# Fitting a minibinder to a GIY-YIG domain protein

A protein surface that mixes hydrocarbon with charge poses a double problem: a binder must shield the nonpolar groups from water without depriving the polar ones of partners. The site considered here, on a GIY-YIG catalytic domain protein from Neisseria shayeganii, was largely helical, with leucine, alanine and valine lying among glutamine, arginine and glutamate.

Target sequence: MAEAANQWCVYLIRCADDTFYCGISNRPALRWAAHCAGQAARYTRSRGVKEMRLLSVGLSRSAAGREEWRIKQLNRQQKQLLWAAVVETDRIWRQEA

Starting minibinder, 89 residues: GEEEEDKLIEEVGEKLSKFFDNEQRVAIVKYILEVVENPDNPEDVKKEFMEFLEKNGEEDIYKIIEENEEARKAVLELIELAIKLKKQQ

Predicted complex (target, then binder):
Amino acid sequence: MAEAANQWCVYLIRCADDTFYCGISNRPALRWAAHCAGQAARYTRSRGVKEMRLLSVGLSRSAAGREEWRIKQLNRQQKQLLWAAVVETDRIWRQEA
Amino acid sequence: GEEEEDKLIEEVGEKLSKFFDNEQRVAIVKYILEVVENPDNPEDVKKEFMEFLEKNGEEDIYKIIEENEEARKAVLELIELAIKLKKQQ
């Protein structure tokens, strides 16, 4: 798969303690599996994970990285705003990935 | 507390879902959060947000807000919430 083909997504993970982790991936199903296994990030490993939602899809790698950086600057409640904006996208990407 | 704010956030999300799909709602939230730099009154933020929609070619979102009073009210509620959350930073 061509890396430049706007395949990148920005995602949020709701952790077991109701904090949020933001990341990017071009293979979200694999990334989620890694988070569930405690093999993706120290933050999500130590806190546990409940759910992942895709905030944006079809981005270039650089656009996804810029959005990730902006989202990481937000406080927990601002991330909750983004979280609440997304419904059912996680089901679609899991089924098709 | 935090639980009550989460409820308000979810309620605004539900109101927006009557008019906008997931992609549109994320765009709306992202644009509003980007526009809210200093705590301003909601009408000034709304004006900046609508200008931002035009700049980014979001004609469908713009039209839905212009044409639907309920959508306009939900967007204002979201703006008020975003201003409040910015002040907590």

All structures and outcomes were computed rather than measured, with each edit's effect inferred from a model's assessment of the interface.

## Trial 1: Position 33

The edit was L to R at position 33, in binder helix 2, where leucine rested against target Q78. By the model, the variant was far less likely to bind, and it was discarded. Arginine reached target L74 and Q78, but hydrogen bonds from binder D6 to target Q77 and binder Q89 to target Q78 disappeared. A long, charged side chain may have unsettled this polar network.

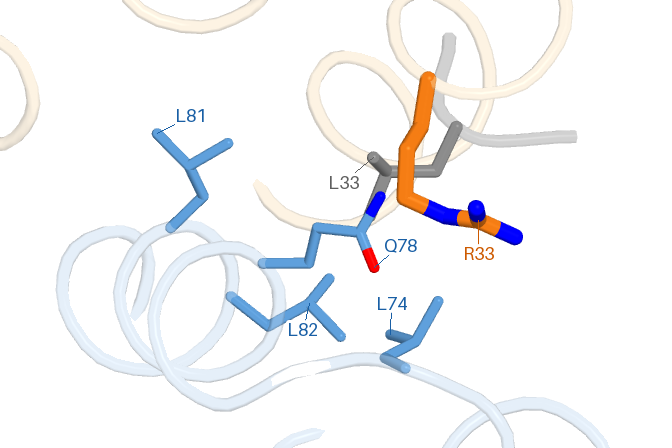
L to R at position 33, with the old side chain gray, the new one orange, and target L74, Q78, L81 and L82 blue. Throughout, dashed lines are the polar contacts of just the one model drawn; the discussion ignores those that don't recur across predictions.

## Trial 2: Positions 2, 22 and 41

This trial combined E to R at position 2, N to S at position 22 and N to D at position 41. Binder E2 had touched target Q77, binder N22 had met target V86 and hydrogen-bonded to the V87 backbone, and loop residue 41 had no lasting contact. Predicted binding was about the same, so the starting design stayed. Serine preserved the backbone bond, perhaps the important feature there, while arginine sat near the like-charged target R76.

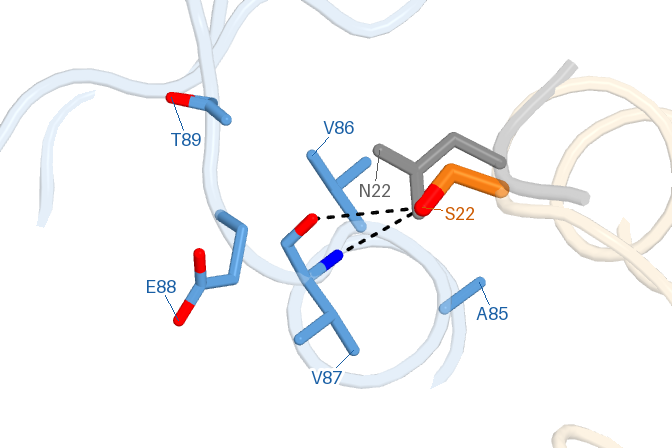
N to S at position 22, beside target V86, V87 and E88.

## Trial 3: Positions 9, 25 and 89

The edits were I to V at position 9, R to E at position 25 and Q to Y at position 89. The isoleucine, in helix 1, had lain against target Q80 and L81. The arginine had hydrogen-bonded to the target A85 backbone, and the terminal glutamine to target Q78. A much weaker binder was expected, and the edits were dropped. Those bonds vanished, and tyrosine bonded to target Q77 while binder E5 and D6 stopped doing so. The losses probably mattered, but no single edit could be blamed.

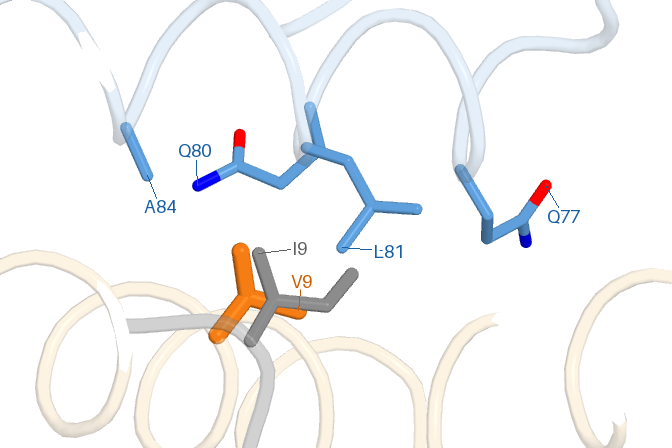
I to V at position 9, near target Q80 and L81.

## Trial 4: Position 22

In helix 2, N to D at position 22 altered the residue that met target V86 and the V87 backbone. The model judged this variant more likely to bind, and it became the best design so far. Aspartate lay along target V86, V87 and E88, hydrogen-bonding to the backbone of both V87 and E88. Carboxylates are good acceptors for backbone NH groups, which plausibly outweighed repulsion from the target E88 side chain.

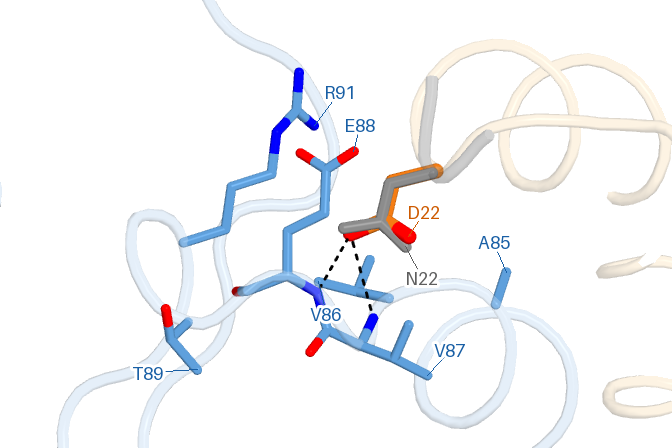
N to D at position 22, with target V86, V87, E88 and R91.

## Trial 5: Positions 25, 78 and 89

With binder D22 carried forward, the edits were R to F at position 25, L to S at position 78 and Q to G at position 89. The arginine had bonded to target A85, the leucine had grazed target L81, and the glutamine had engaged target Q73, N75 and Q78. Binding became far less likely in the model, and the set was rejected. The binder could not be placed reliably, so contacts offered no explanation.

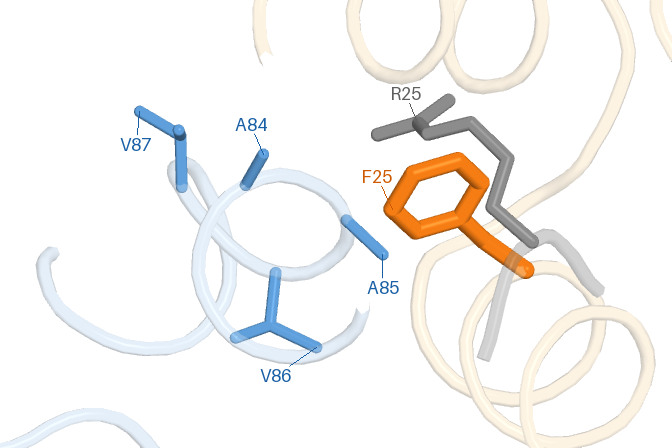
R to F at position 25, with target A84, A85, V86 and V87.

## Trial 6: Position 25

The edit R to Q at position 25 replaced the helix 2 arginine that bonded to the target A85 backbone. Expected binding strength hardly moved, and arginine was retained. Glutamine touched target A85 without that bond, suggesting it was dispensable, although new contacts, including a salt bridge from binder E2 to target R76, may have compensated.

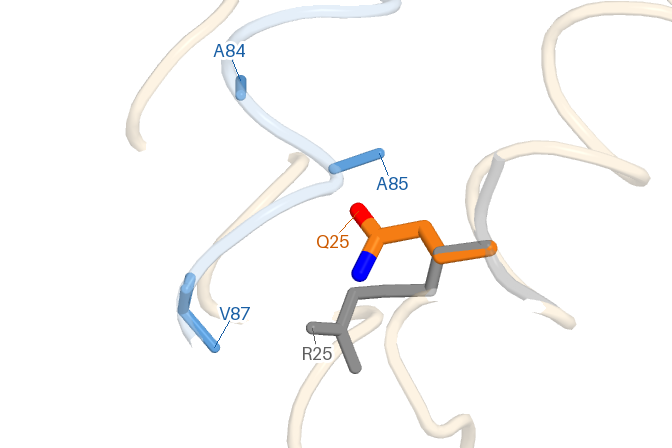
R to Q at position 25, near target A84, A85 and V87.

## Trial 7: Position 78

In helix 5, L to I at position 78 changed a side chain that only brushed target L81. The variant was about as likely to bind, by the model, and was not adopted. Although contacts shifted elsewhere, isoleucine remained just as peripheral, which probably explained the tolerance.

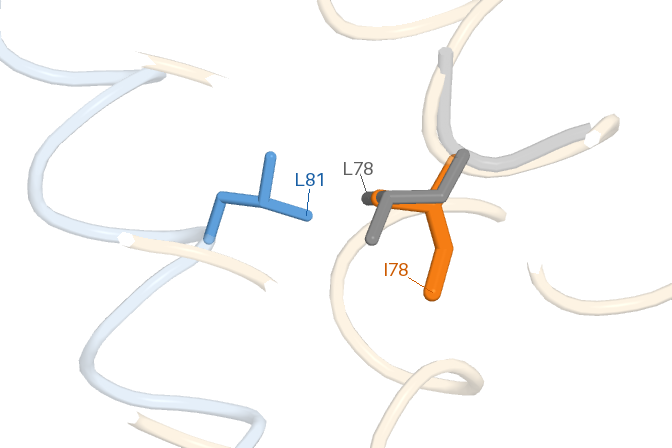
L to I at position 78, with target L81.

## Trial 8: Positions 5, 9 and 81

Here E to S at position 5 accompanied I to L at position 9 and L to A at position 81. Binder E5 had hydrogen-bonded to target Q77, while binder I9 and the binder's own L81 had both met target L81. The combination was expected to be a far weaker binder and was set aside. Leucine at position 9 still touched target Q80 and L81, but serine and alanine lost contact. Shortening them was a plausible cause, though neither edit was isolated.

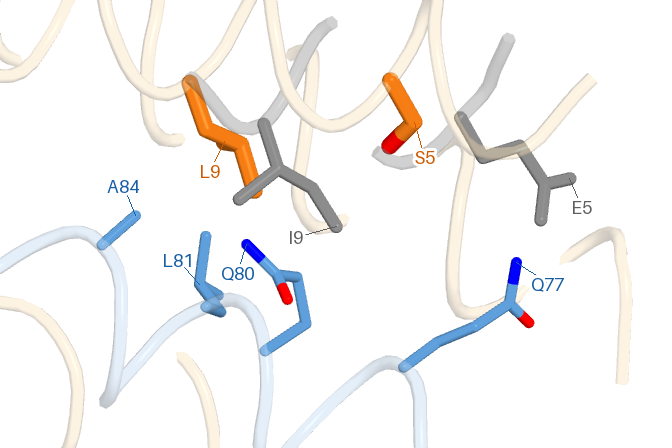
I to L at position 9 and E to S at position 5, with target Q77, Q80 and L81.

## Trial 9: Position 25

The edit R to M at position 25 again replaced the partner of the target A85 backbone. Predicted binding weakened sharply, so arginine stayed. Like glutamine, methionine touched target A85 without a hydrogen bond, so that loss alone could not explain their different outcomes. The position may prefer a side chain able to donate hydrogen bonds, whether to the target or to water.

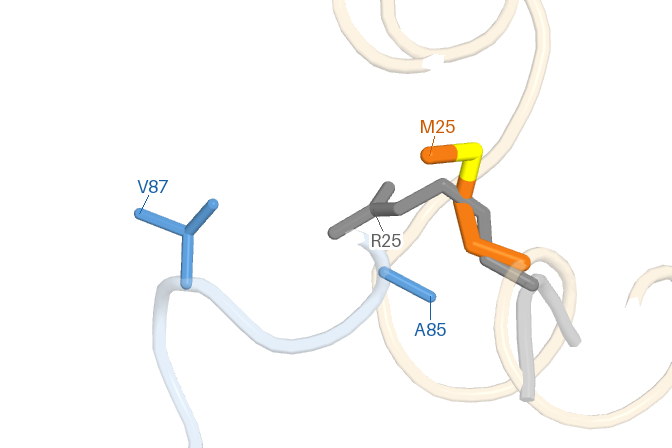
R to M at position 25, beside target A85 and V87.

## Trial 10: Position 29

In helix 2, V to E at position 29 changed a residue nestled against target L81 and L82. The design was much less likely to bind, by the model, and was discarded. Glutamate found no stable contact, and binder R25 no longer rested on target A85. The cost of burying a charge against leucines was the likely reason.

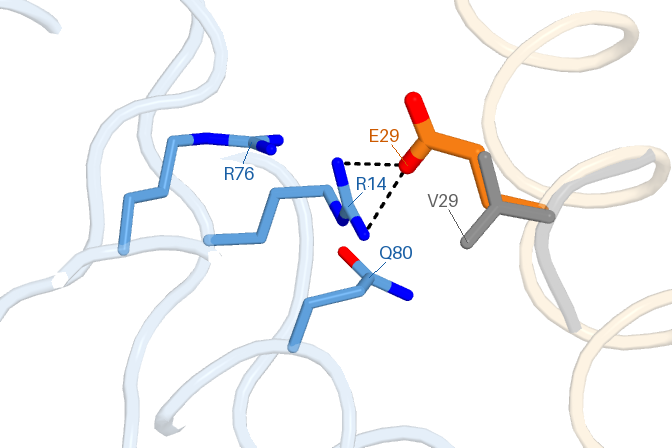
V to E at position 29, with the old binder overlaid on the new pose and target R14, R76 and Q80 drawn.

## Trial 11: Positions 9, 26 and 88

This trial joined I to Y at position 9, V to L at position 26 and Q to N at position 88. The isoleucine had touched target Q80 and L81, the valine target L55, and the glutamine, marginally, target Q77. The model predicted a much weaker binder, and nothing was kept. Tyrosine met the same partners, asparagine had none, and leucine added target L82, A85 and V86. The wider contact did not explain the decline, though extra bulk may have strained the fit.

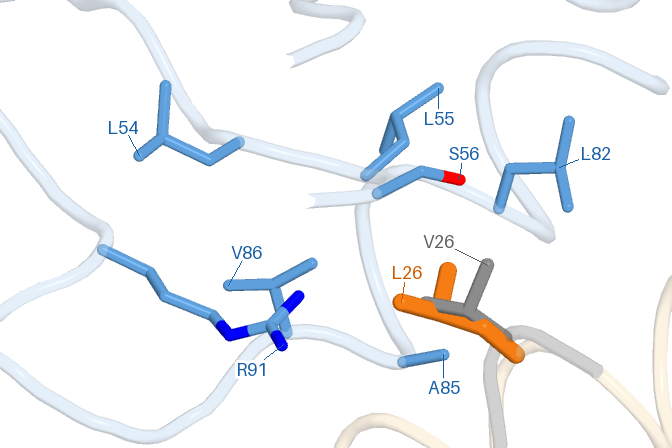
V to L at position 26, among target L55, L82, A85 and V86.

## Trial 12: Position 34

The edit E to D at position 34 shortened a helix 2 side chain that, in the best design so far, scarcely reached target R70. The modelled likelihood of binding was essentially unchanged, and glutamate remained. Aspartate formed a salt bridge with target R70, but competition from water may have left little net benefit.

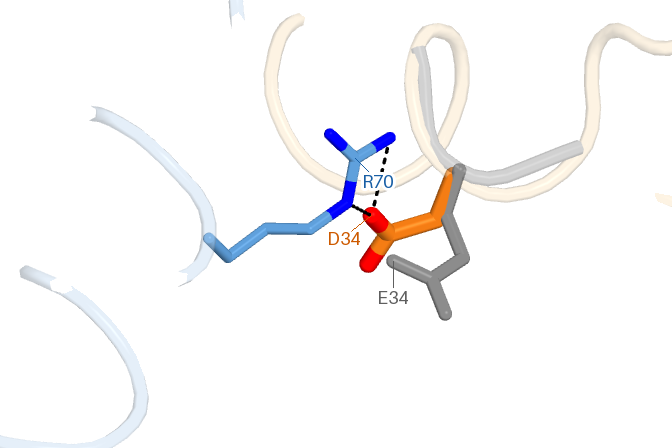
E to D at position 34, beside target R70.

## Trial 13: Positions 9, 10 and 33

The edits were I to L at position 9, E to G at position 10 and L to V at position 33. The isoleucine had met target Q80 and L81, the glutamate had skimmed target Q80, and the leucine had touched target L74 and Q78. Expected binding fell steeply, and the variant was dropped. The new leucine gained target A84, but valine lost target L74, glycine made no contact, and binder D6 lost its salt bridge to target R76. Glycine might also have loosened helix 1, but these effects could not be separated.

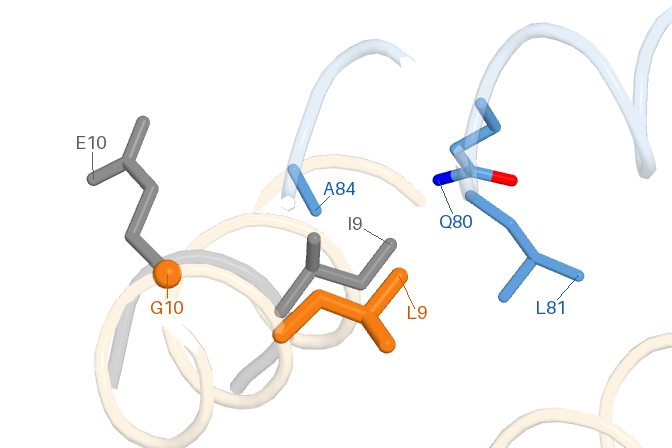
I to L at position 9 and E to G at position 10, with the old binder overlaid on the new pose near target Q80, L81 and A84.

## Trial 14: Positions 2, 6 and 81

Here E to S at position 2 came with D to S at position 6 and L to A at position 81. Binder E2 had touched target Q77, binder D6 had paired with target R76, and binder L81 had met target L81. By the model, binding was far less likely, and the edits were rejected. Those contacts all disappeared, although serine at position 6 hydrogen-bonded to target Q80. Lost charge pairing, lost nonpolar cover or both could have been responsible.

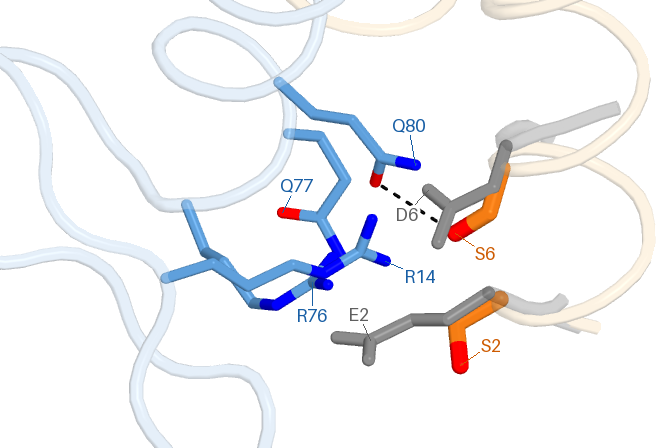
D to S at position 6 and E to S at position 2, with target R14, R76, Q77 and Q80.

## Trial 15: Position 29

The edit V to I at position 29 enlarged the residue facing target L81 and L82. A binder of similar strength was expected, and valine stayed. Isoleucine kept the same partners, suggesting that this spot accepted a little more hydrocarbon much more readily than a negative charge.

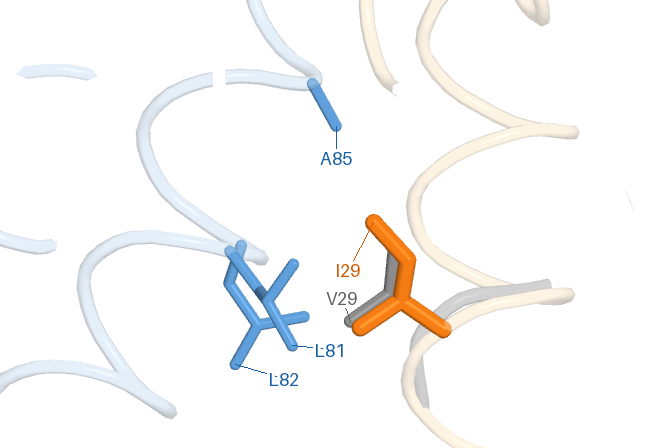
V to I at position 29, with target L81, L82 and A85.

## Trial 16: Position 5

In helix 1, E to N at position 5 replaced a hydrogen-bond partner of target Q77. The model found binding about equally likely, and the edit was not carried forward. Asparagine bonded to and rested against target Q77, so a negative charge seemed unnecessary here.

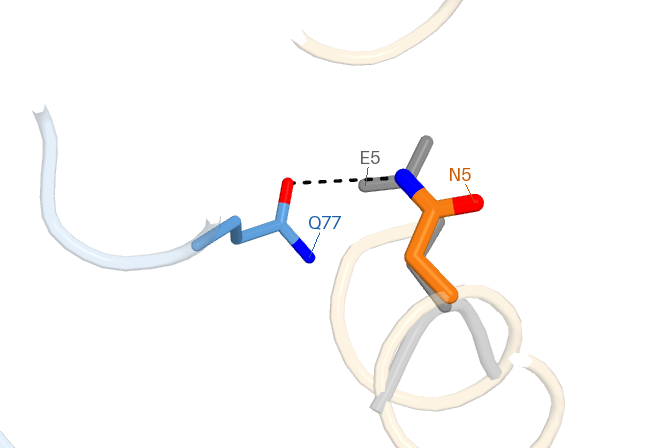
E to N at position 5, beside target Q77.

## Trial 17: Positions 13, 35 and 82

This trial combined G to L at position 13, V to I at position 35 and A to I at position 82, in helices 1, 2 and 5 respectively. None of the old residues had consistently touched the target. The variant was expected to be a stronger binder and became the best design so far. Binder L13 now covered target A84 and A85, and binder I82 reached target L81, while binder I35 stayed out of contact. Added nonpolar burial probably helped, and replacing glycine may have steadied the helix, but no edit was tested alone.

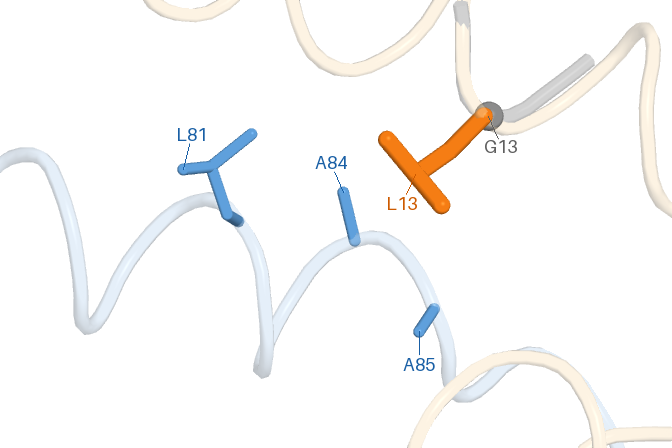
G to L at position 13, with target L81, A84 and A85.

## What the target wanted from a binder

The best design overall came from trial 17. It carried D22, L13, I35 and I82 and was, by the model, far more likely to bind than the starting design.

Final sequence: GEEEEDKLIEEVLEKLSKFFDDEQRVAIVKYILEIVENPDNPEDVKKEFMEFLEKNGEEDIYKIIEENEEARKAVLELIELIIKLKKQQ

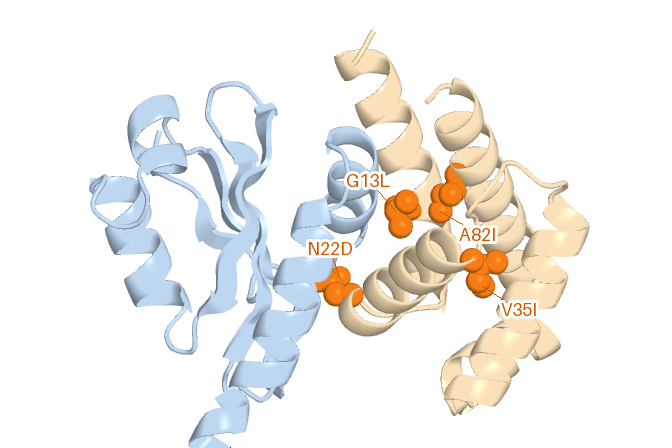
The final complex, with the target pale blue, the binder pale orange and side chains that differ from the start as orange spheres.

The predictions favored a nonpolar center, with binder I9, V29, I82 and L85 around target L81. Binder L13 extended it over target A84 and A85, while binder V26 and L33 met target L55 and Q78 respectively. Either valine or isoleucine suited position 29.

Around that center, they favored polar side chains matched to their neighbors. The clearest case was aspartate at binder position 22, facing the backbone of target V87 and E88. Position 25 accepted arginine or glutamine beside target A85, and position 5 accepted glutamate or asparagine beside target Q77. The final design also paired acidic binder E2 and D6 with target R76, D6 with target R14, and binder K30 with target E67, though these residues were never edited singly.

The predictions argued against glutamate at binder position 29, arginine at 33 and methionine at 25. They also disfavored combinations that trimmed several contacting side chains or enlarged positions 9 and 26 together. Extra contacts alone did not ensure stronger predicted binding.